# Designing an antibody against ferrous iron transport protein A

The target was ferrous iron transport protein A from Gammaproteobacteria, or possibly one domain of it.

Target sequence: MNPTLWSLKAGDRCEILGYDDALAEKYRIRLMEFGFHVGECVTCLQSPAFGAPKVYQVSNTIYSLDDEVATHVLVRTGSLRE

Starting antibody Fv, numbered sequentially along each chain (H: heavy, L: light): VH: QVQLQESGPGLVKPSETLSLTCTVSGFSVRDDDWHWVRQAPGKGLEWLGVIFLGRIIYYNTPFTSRLTISVDTSKNQFSLKLSSVTAADTAVYYCARFSEGVPDHWGQGTLVTVSS VL: EIVLTQSPDFQSVTPKEKVTITCRASQSVGDRLHWYQQKPDQSPKLLIKHASELVSGIPSRFSGSGSGTDFTLTINSLEAEDAATYYCQQSYNPPYTFGQGTKLEIK

Predicted complex (target, then binder):
């Protein structure tokens, strides 16, 4: 199973690989408009407790995504050294 | 018909947290975009942030450290918390719905005064 | 961030005259520019959407024009009830922003 944006903890970085088929198209389209493209580097800035939405940075813009969206964004994780 | 109503305390002490809720009727908060906008007395309109499609939240840059916007779909509500308030945060706070980028519904607005 | 600059900040006008208010965007916003009227102690009221589309129920003396960076709100034959503050707002890119406002008063 690929990691997802939801698997990130504060300080983690990732590269977006794509979206799974369970994500409604309206969210995928809106996320791509916001810069969540395949190949983009995303940083998790905050991972609040109790499943609260996580804060991500893509390019110079910050968004908060809940698990119903972030679990469907597939990523490559680990020590990204760009 | 879509209606929005702000609720919360009208008086908040400095350094405390301002907390407001917008109750939505006639439409689901899971759809469209839900905004918080404020207006200090005698000043212009200031956009605070938005919940896109009920799940993707964007905070205006000056507020990213103090502002939390959240949604409760079971109550069809969305909320605002602004921490560490000062007198500069005294304003009328509006909730609004944007449909396809156009704000077509506004709440009545609620005055929140930050004072000892 | 896209800055919207309105002109003038304030205008005192005679009833029946034509009023023009401008809004200039710091970068292109296409047609994602909207105009509001706000009277004291009231919520903003949408007048014009998408630069030029008159909102249902708004008097036809209001009109909007422009695209890209330069936009105009026009009130043909000003009425006394049009005394208010007018704002432009862009919805092209977050953060969405408002112009600083134009206050119209009746002479």
């Amino acid at each position: 199973m690929n990691p997802t944006l939801w698997s990130l903890k504060a300080g983690d970085r990732c590269e977006i690989l794509g979206y799974d088929d369970a994500l409604a198209e309206k969210y995928r389209i809106r996320l791509m408009e916001f810069g969540f493209h395949v190949g983009e580097c995303v940083t998790c800035l905050q991972s609040p407790a109790f499943g609260a939405p996580k804060v991500y940075q893509v390019s110079n813009t910050i968004y908060s995504l809940d698990d119903e969206v972030a679990t469907h964004v597939l990523v490559r994780t680990g020590s990204l050294r760009e | 018909q879509v209606q929005l109503q702000e609720s919360g305390p009208g008086l908040v002490k400095p350094s405390e947290t301002l907390s407001l809720t917008c109750t939505v009727s006639g439409f689901s908060v899971r759809d469209d975009d839900w905004h918080w906008v404020r207006q200090a007395p005698g000043k212009g309109l200031e956009w605070l942030g938005v919940i896109f499609l009920g799940r993707i939240i964007y905070y205006n840059t000056p507020f990213t450290s103090r502002l939390t916007i959240s949604v409760d779909t079971s109550k069809n509500q969305f909320s605002l918390k602004l921490s560490s308030v000062t007198a500069a945060d005294t304003a009328v706070y509006y909730c609004a719905r944007f449909s396809e980028g156009v704000p077509d519904h506004w709440g009545q607005g609620t005055l929140v005064t930050v004072s000892s | 961030e896209i800055v919207l600059t309105q002109s003038p900040d304030f205008q005192s006008v005679t009833p029946k005259e034509k009023v023009t208010i401008t809004c200039r965007a710091s970068q292109s916003v296409g047609d994602r520019l909207h105009w509001y009227q706000q009277k004291p102690d009231q919520s903003p009221k949408l007048l014009i959407k998408h630069a030029s589309e008159l909102v249902s129920g708004i008097p036809s003396r209001f009109s909007g024009s422009g695209s890209g960076t330069d936009f105009t709100l026009t009130i043909n034959s000003l009425e006394a009830e049009d005394a208010a503050t007018y704002y432009c707002q862009q919805s092209y890119n977050p953060p969405y922003t408002f112009g600083q406002g134009t206050k119209l008063e009746i002479k």

All structures and binding effects described here were inferred by computation, not observed in experiments.

## 1. H:p.Ile56Val

The mutation H:p.Ile56Val, in CDR-H2, ranked worse than the starting design, which served as the first baseline. H:Ile56 had rested against a hydrophobic patch formed by the target's Leu31, Phe34 and Leu65. The valine variant could not be placed reliably on the target, perhaps because a side chain one carbon smaller covered that patch less well.

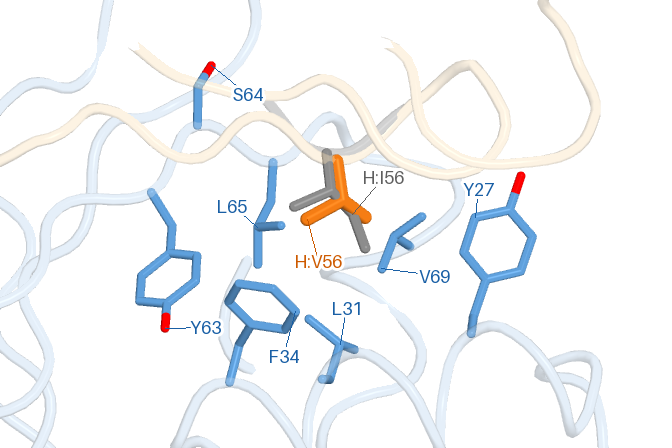
H:p.Ile56Val, with the old side chain in gray, the new one in orange, and target residues including Leu31, Phe34 and Leu65 in blue. Dashes in these pictures mark polar contacts in a single prediction; the text follows the consensus of the predictions, so the two can differ.

## 2. H:p.Phe52Ser

With H:p.Phe52Ser, also in CDR-H2, predicted binding was about the same, and the baseline stayed. Like the phenylalanine, serine touched target Phe34. It added a hydrogen bond to target Arg30, which also came into contact with H:Ile56. These gains may have offset the loss of the ring.

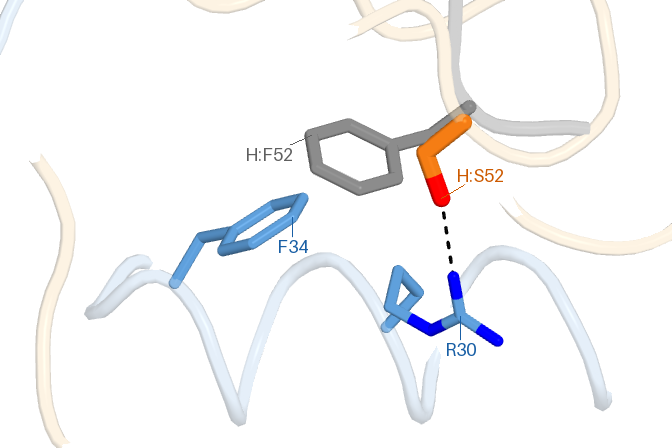
H:p.Phe52Ser beside target Arg30 and Phe34.

## 3. H:p.Leu53Trp

The CDR-H2 mutation H:p.Leu53Trp was predicted to bind far more weakly. H:Leu53 had nestled against target Lys26, Tyr27 and Arg30, with a backbone hydrogen bond to Tyr27. No dependable complex emerged with tryptophan, whose double ring may have been too bulky for the site.

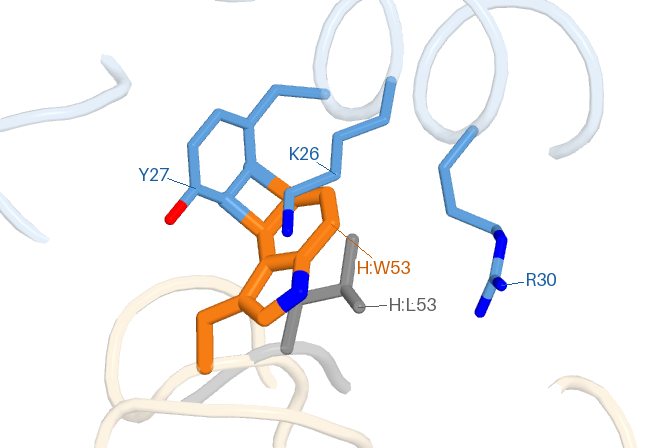
H:p.Leu53Trp with target Lys26, Tyr27 and Arg30.

## 4. H:p.Asp33Asn

In CDR-H1, H:p.Asp33Asn ranked far worse than the baseline. H:Asp33 had formed a salt bridge with target Arg30, and with asparagine the binding mode became uncertain. Asparagine is nearly the same size but neutral, which suggests that the negative charge mattered.

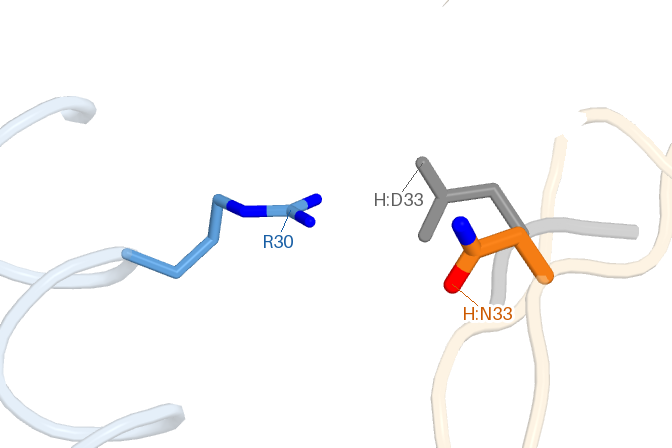
H:p.Asp33Asn, overlaid on the earlier design's pose, with target Arg30.

## 5. H:p.Arg55Lys

Predicted binding was far weaker with H:p.Arg55Lys in CDR-H2. The arginine had lain along target Tyr27, Asp66, Glu68 and Val69, making a hydrogen bond to Tyr27 and a salt bridge with Asp66. Lysine kept the charge but gave no trustworthy structure of the complex, possibly because it lacks arginine's broad, flat end.

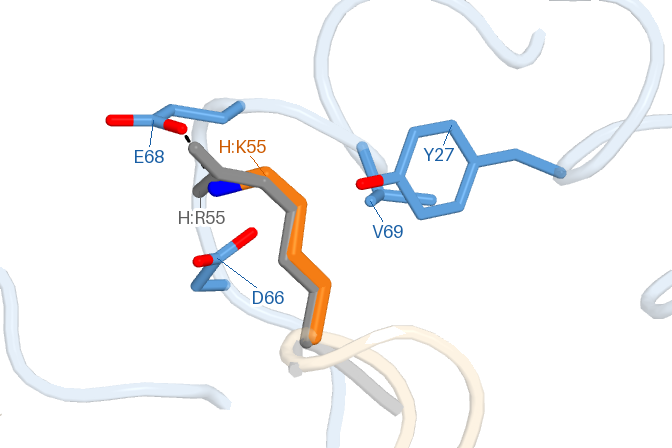
H:p.Arg55Lys among target Tyr27, Asp66, Glu68 and Val69.

## 6. H:p.Ile56Tyr/H:p.Tyr59Val

The CDR-H2 pair H:p.Ile56Tyr/H:p.Tyr59Val underperformed in silico by a wide margin. H:Ile56 had covered target Leu31, Phe34 and Leu65, whereas H:Tyr59 had only grazed target Ser64. The variant's placement was unresolved. A large ring with a polar tip might have crowded the hydrophobic patch, but the two mutations' effects could not be separated.

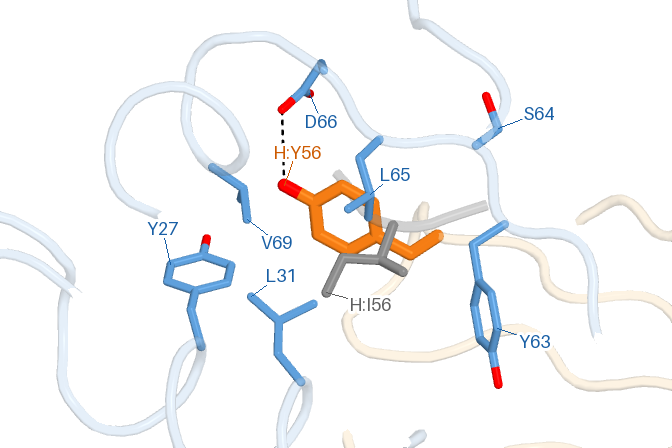
H:p.Ile56Tyr with target residues including Tyr27, Leu31 and Leu65.

## 7. H:p.Leu53Lys

The design carrying H:p.Leu53Lys ranked far worse. Leucine's fit against target Lys26, Tyr27 and Arg30 gave way to a poorly defined complex. A positive charge would probably be unwelcome beside two basic residues, whose long carbon stems can suit a nonpolar neighbor.

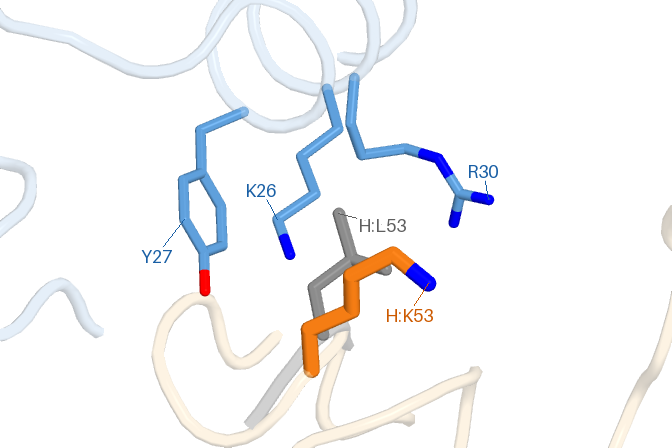
H:p.Leu53Lys next to target Lys26, Tyr27 and Arg30.

## 8. H:p.Leu53Phe

With H:p.Leu53Phe, the antibody was predicted to bind far more weakly. No convincing arrangement replaced leucine's contacts with target Lys26, Tyr27 and Arg30. Since phenylalanine is also hydrophobic, its larger, rigid shape was the likelier problem.

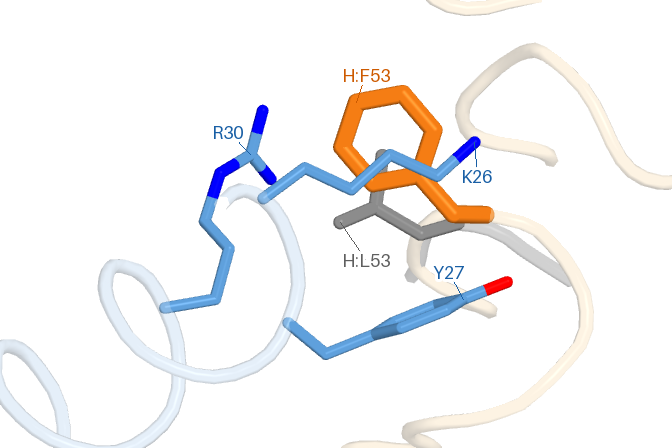
H:p.Leu53Phe alongside target Lys26, Tyr27 and Arg30.

## 9. H:p.Leu53Ile

The mutation H:p.Leu53Ile ranked worse, though by less than the earlier replacements here. Its contacts around target Lys26, Tyr27 and Arg30 could not be established. Isoleucine matches leucine in size but branches closer to the backbone, so the site appeared sensitive to shape as well as bulk.

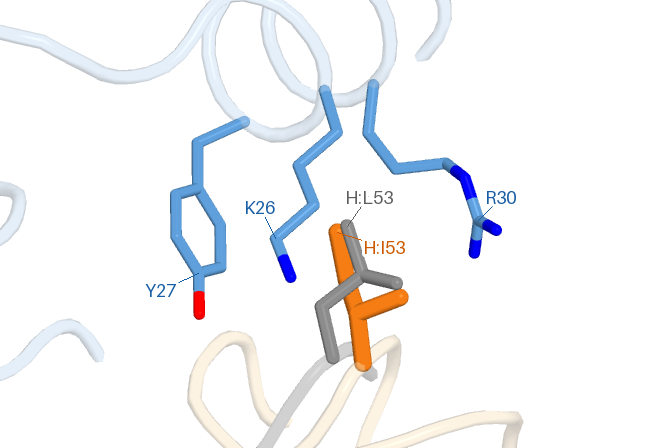
H:p.Leu53Ile near target Lys26, Tyr27 and Arg30.

## 10. H:p.Arg55Tyr

The design carrying H:p.Arg55Tyr was predicted to bind more tightly and became the baseline. Tyrosine kept arginine's contacts with target Tyr27, Asp66, Glu68 and Val69. The salt bridge and the hydrogen bond to Tyr27 disappeared, but a hydrogen bond formed between the backbones of H:Tyr55 and target Asp66. Nearby, H:Ile57 gained contact with target Pro53.

Taken with the lysine result, this suggests that a broad, flat side chain mattered more here than a positive charge, even beside two acidic residues.

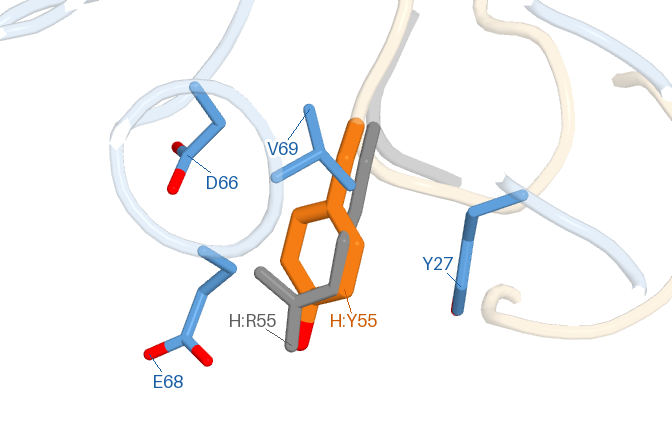
H:p.Arg55Tyr among target Tyr27, Asp66, Glu68 and Val69.

## 11. H:p.Pro103Ile

In CDR-H3, H:p.Pro103Ile outperformed the baseline in silico and was carried forward with H:Tyr55. Neither proline nor isoleucine touched the target consistently, so the contacts did not explain the gain. Removing proline's backbone constraint might have had an indirect effect on the loop.

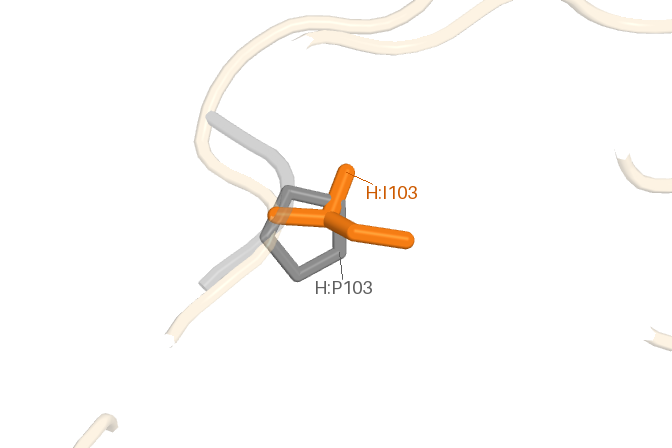
H:p.Pro103Ile, with no target residue near enough to be drawn.

## 12. H:p.Tyr58Gly

Predicted binding was weaker with H:p.Tyr58Gly in CDR-H2, and the mutation was dropped. Tyrosine had leaned on target Thr61 and Tyr63, while glycine only brushed those residues and Ile62.

The antibody also shifted. H:Asp33 and H:Val50 now met target Phe34, and H:Trp47 met Thr61. However, H:Asp31 lost a salt bridge with target Lys26, and H:Leu53 lost both its contact with Lys26 and its backbone hydrogen bond to Tyr27. A side chain at H:58 may therefore have helped hold the whole interface in position.

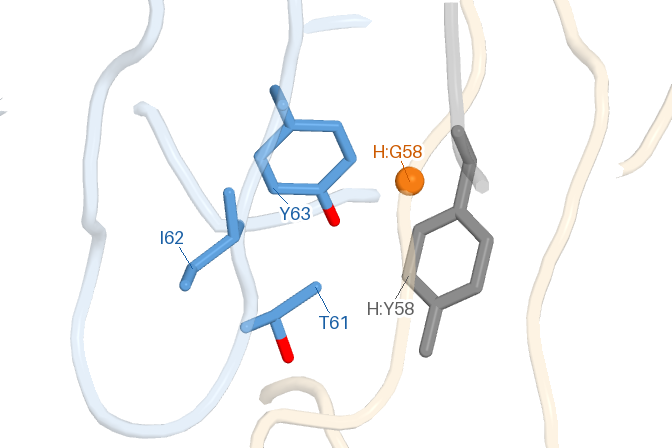
H:p.Tyr58Gly beside target Thr61, Ile62 and Tyr63.

## 13. H:p.Asp33Glu/H:p.Leu53Asp

The combination H:p.Asp33Glu/H:p.Leu53Asp ranked far worse. Both original residues had engaged target Arg30, one through charge and the other through packing, and the variant had no reliable binding geometry. Glutamate's extra length may have strained the salt bridge, or aspartate may have offered too little nonpolar surface. Neither mutation was tested alone.

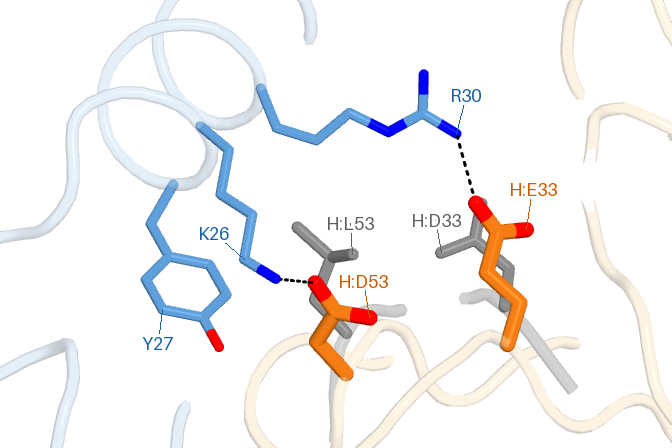
H:p.Asp33Glu/H:p.Leu53Asp with target Lys26, Tyr27 and Arg30.

## 14. H:p.Arg30Tyr/H:p.Asp33Gln

The CDR-H1 pair H:p.Arg30Tyr/H:p.Asp33Gln was predicted to bind far more weakly. The antibody's own H:Arg30 had made only glancing contact with target Lys26 and Tyr27, while H:Asp33 had paired with the target's Arg30. How the variant would sit was unclear. Losing the negative charge would fit the result of design 4, although the tyrosine could also have contributed.

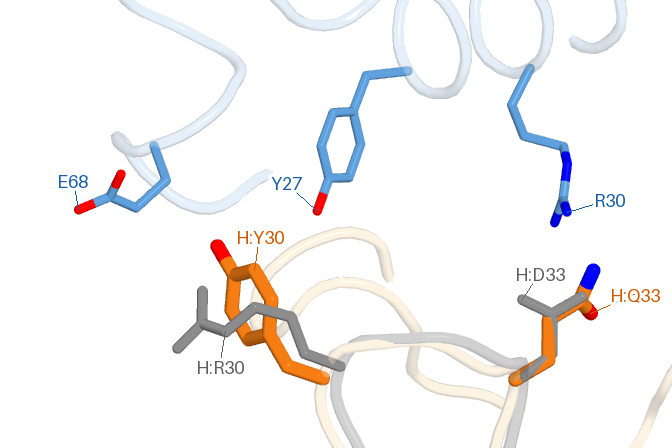
H:p.Arg30Tyr/H:p.Asp33Gln, overlaid on the earlier design's pose, with target Tyr27, Arg30 and Glu68.

## 15. H:p.Leu53Gln

The mutation H:p.Leu53Gln greatly underperformed the baseline in silico. Where leucine had settled against target Lys26, Tyr27 and Arg30, glutamine yielded no well-defined interface. The two are roughly similar in size, so the polar amide was probably a poor substitute for leucine's branched hydrocarbon tip.

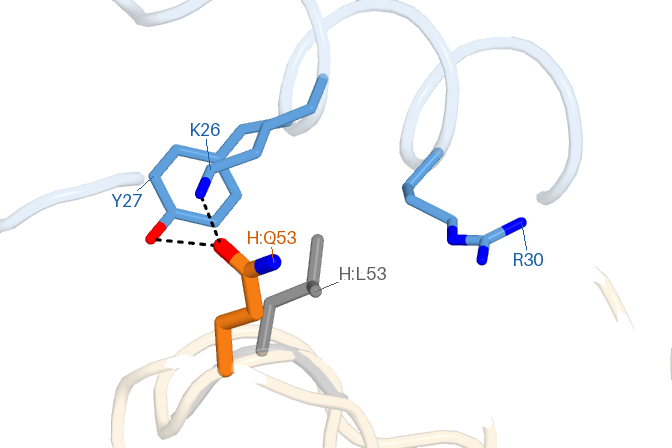
H:p.Leu53Gln next to target Lys26, Tyr27 and Arg30.

## 16. H:p.Leu53Phe

Applied to the baseline containing H:Tyr55 and H:Ile103, H:p.Leu53Phe ranked far worse, as it had in design 8. Leucine's contacts with target Lys26, Tyr27 and Arg30 again gave way to an uncertain complex. The gains elsewhere had apparently not made this site tolerant of a ring.

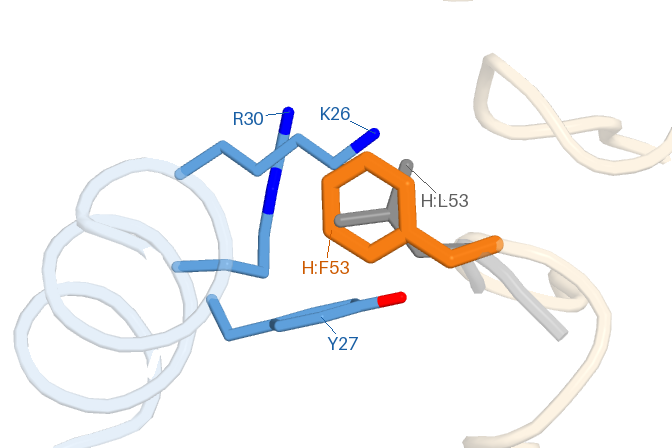
H:p.Leu53Phe with target Lys26, Tyr27 and Arg30.

## 17. H:p.Ile57Phe/H:p.Tyr58Lys

With H:p.Ile57Phe/H:p.Tyr58Lys in CDR-H2, predicted binding was stronger, and both mutations were kept. H:Phe57 preserved isoleucine's contacts with target Pro53 and Ser64, including the backbone-to-backbone hydrogen bond with Ser64. H:Lys58 gave up tyrosine's packing against target Thr61, stayed against Tyr63 and added a hydrogen bond to the backbone of Ile62.

The phenyl ring may have offered Pro53 a broader surface, and lysine can pack with its stem while donating a hydrogen bond from its tip. Either mutation, or both, could have produced the gain.

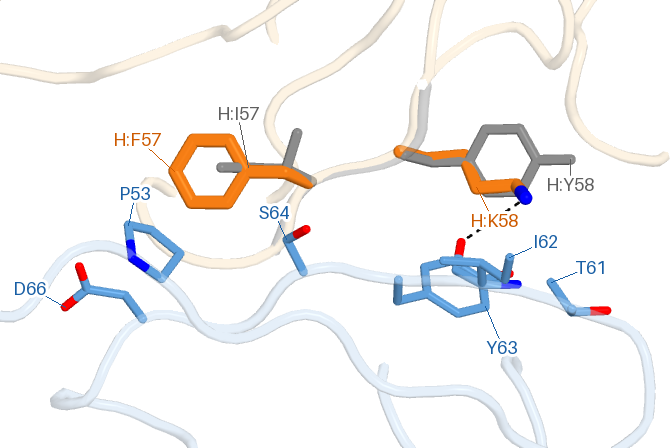
H:p.Ile57Phe/H:p.Tyr58Lys with target residues including Pro53, Ile62, Tyr63 and Ser64.

## The final design

Design 17 was the best overall and ranked far better than the start, with a confidently predicted interface. It carried H:p.Arg55Tyr/H:p.Ile57Phe/H:p.Tyr58Lys/H:p.Pro103Ile and an unchanged light chain.

Final sequence: VH: QVQLQESGPGLVKPSETLSLTCTVSGFSVRDDDWHWVRQAPGKGLEWLGVIFLGYIFKYNTPFTSRLTISVDTSKNQFSLKLSSVTAADTAVYYCARFSEGVIDHWGQGTLVTVSS VL: EIVLTQSPDFQSVTPKEKVTITCRASQSVGDRLHWYQQKPDQSPKLLIKHASELVSGIPSRFSGSGSGTDFTLTINSLEAEDAATYYCQQSYNPPYTFGQGTKLEIK

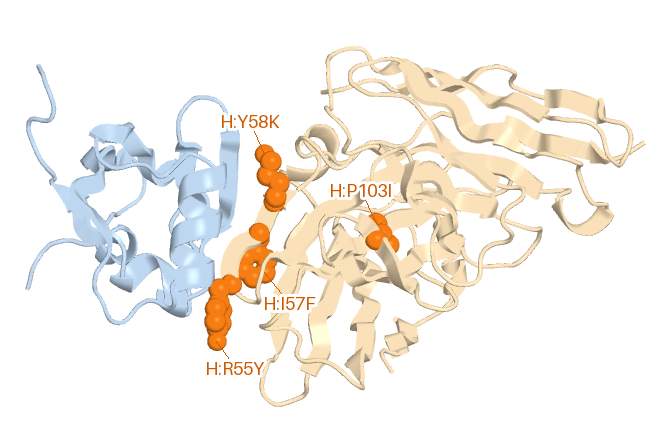
The whole final complex, with the target in pale blue, the antibody in pale orange, and side chains that differ from the start as orange spheres.

## What this target wants from a binder

The predictions favored an interface carried by CDR-H2, with support from CDR-H1.

Against the helical surface bearing target Lys26, Tyr27 and Arg30, they favored acidic partners and a closely fitting leucine. In the final model, H:Asp33 paired with target Arg30, while target Lys26 formed a salt bridge with H:Asp31 and a backbone hydrogen bond with H:Arg30. H:Leu53 ranked above every replacement tried. The neighboring hydrophobic patch of Leu31, Phe34 and Leu65 suited H:Ile56, while H:52 accepted phenylalanine or serine about equally.

Along target Ile62 to Asp66, the favored design combined hydrogen bonds to the target's backbone with side-chain packing. That meant a flat tyrosine at H:55 and, as a pair, phenylalanine at H:57 and lysine at H:58. Isoleucine was also preferred to proline at H:103, for reasons the contacts did not reveal.

The predictions argued against neutralizing H:Asp33, shortening H:Ile56, putting lysine at H:55 or removing the side chain at H:58. Most consistently, they disfavored aromatic, charged, polar or differently branched residues in place of H:Leu53.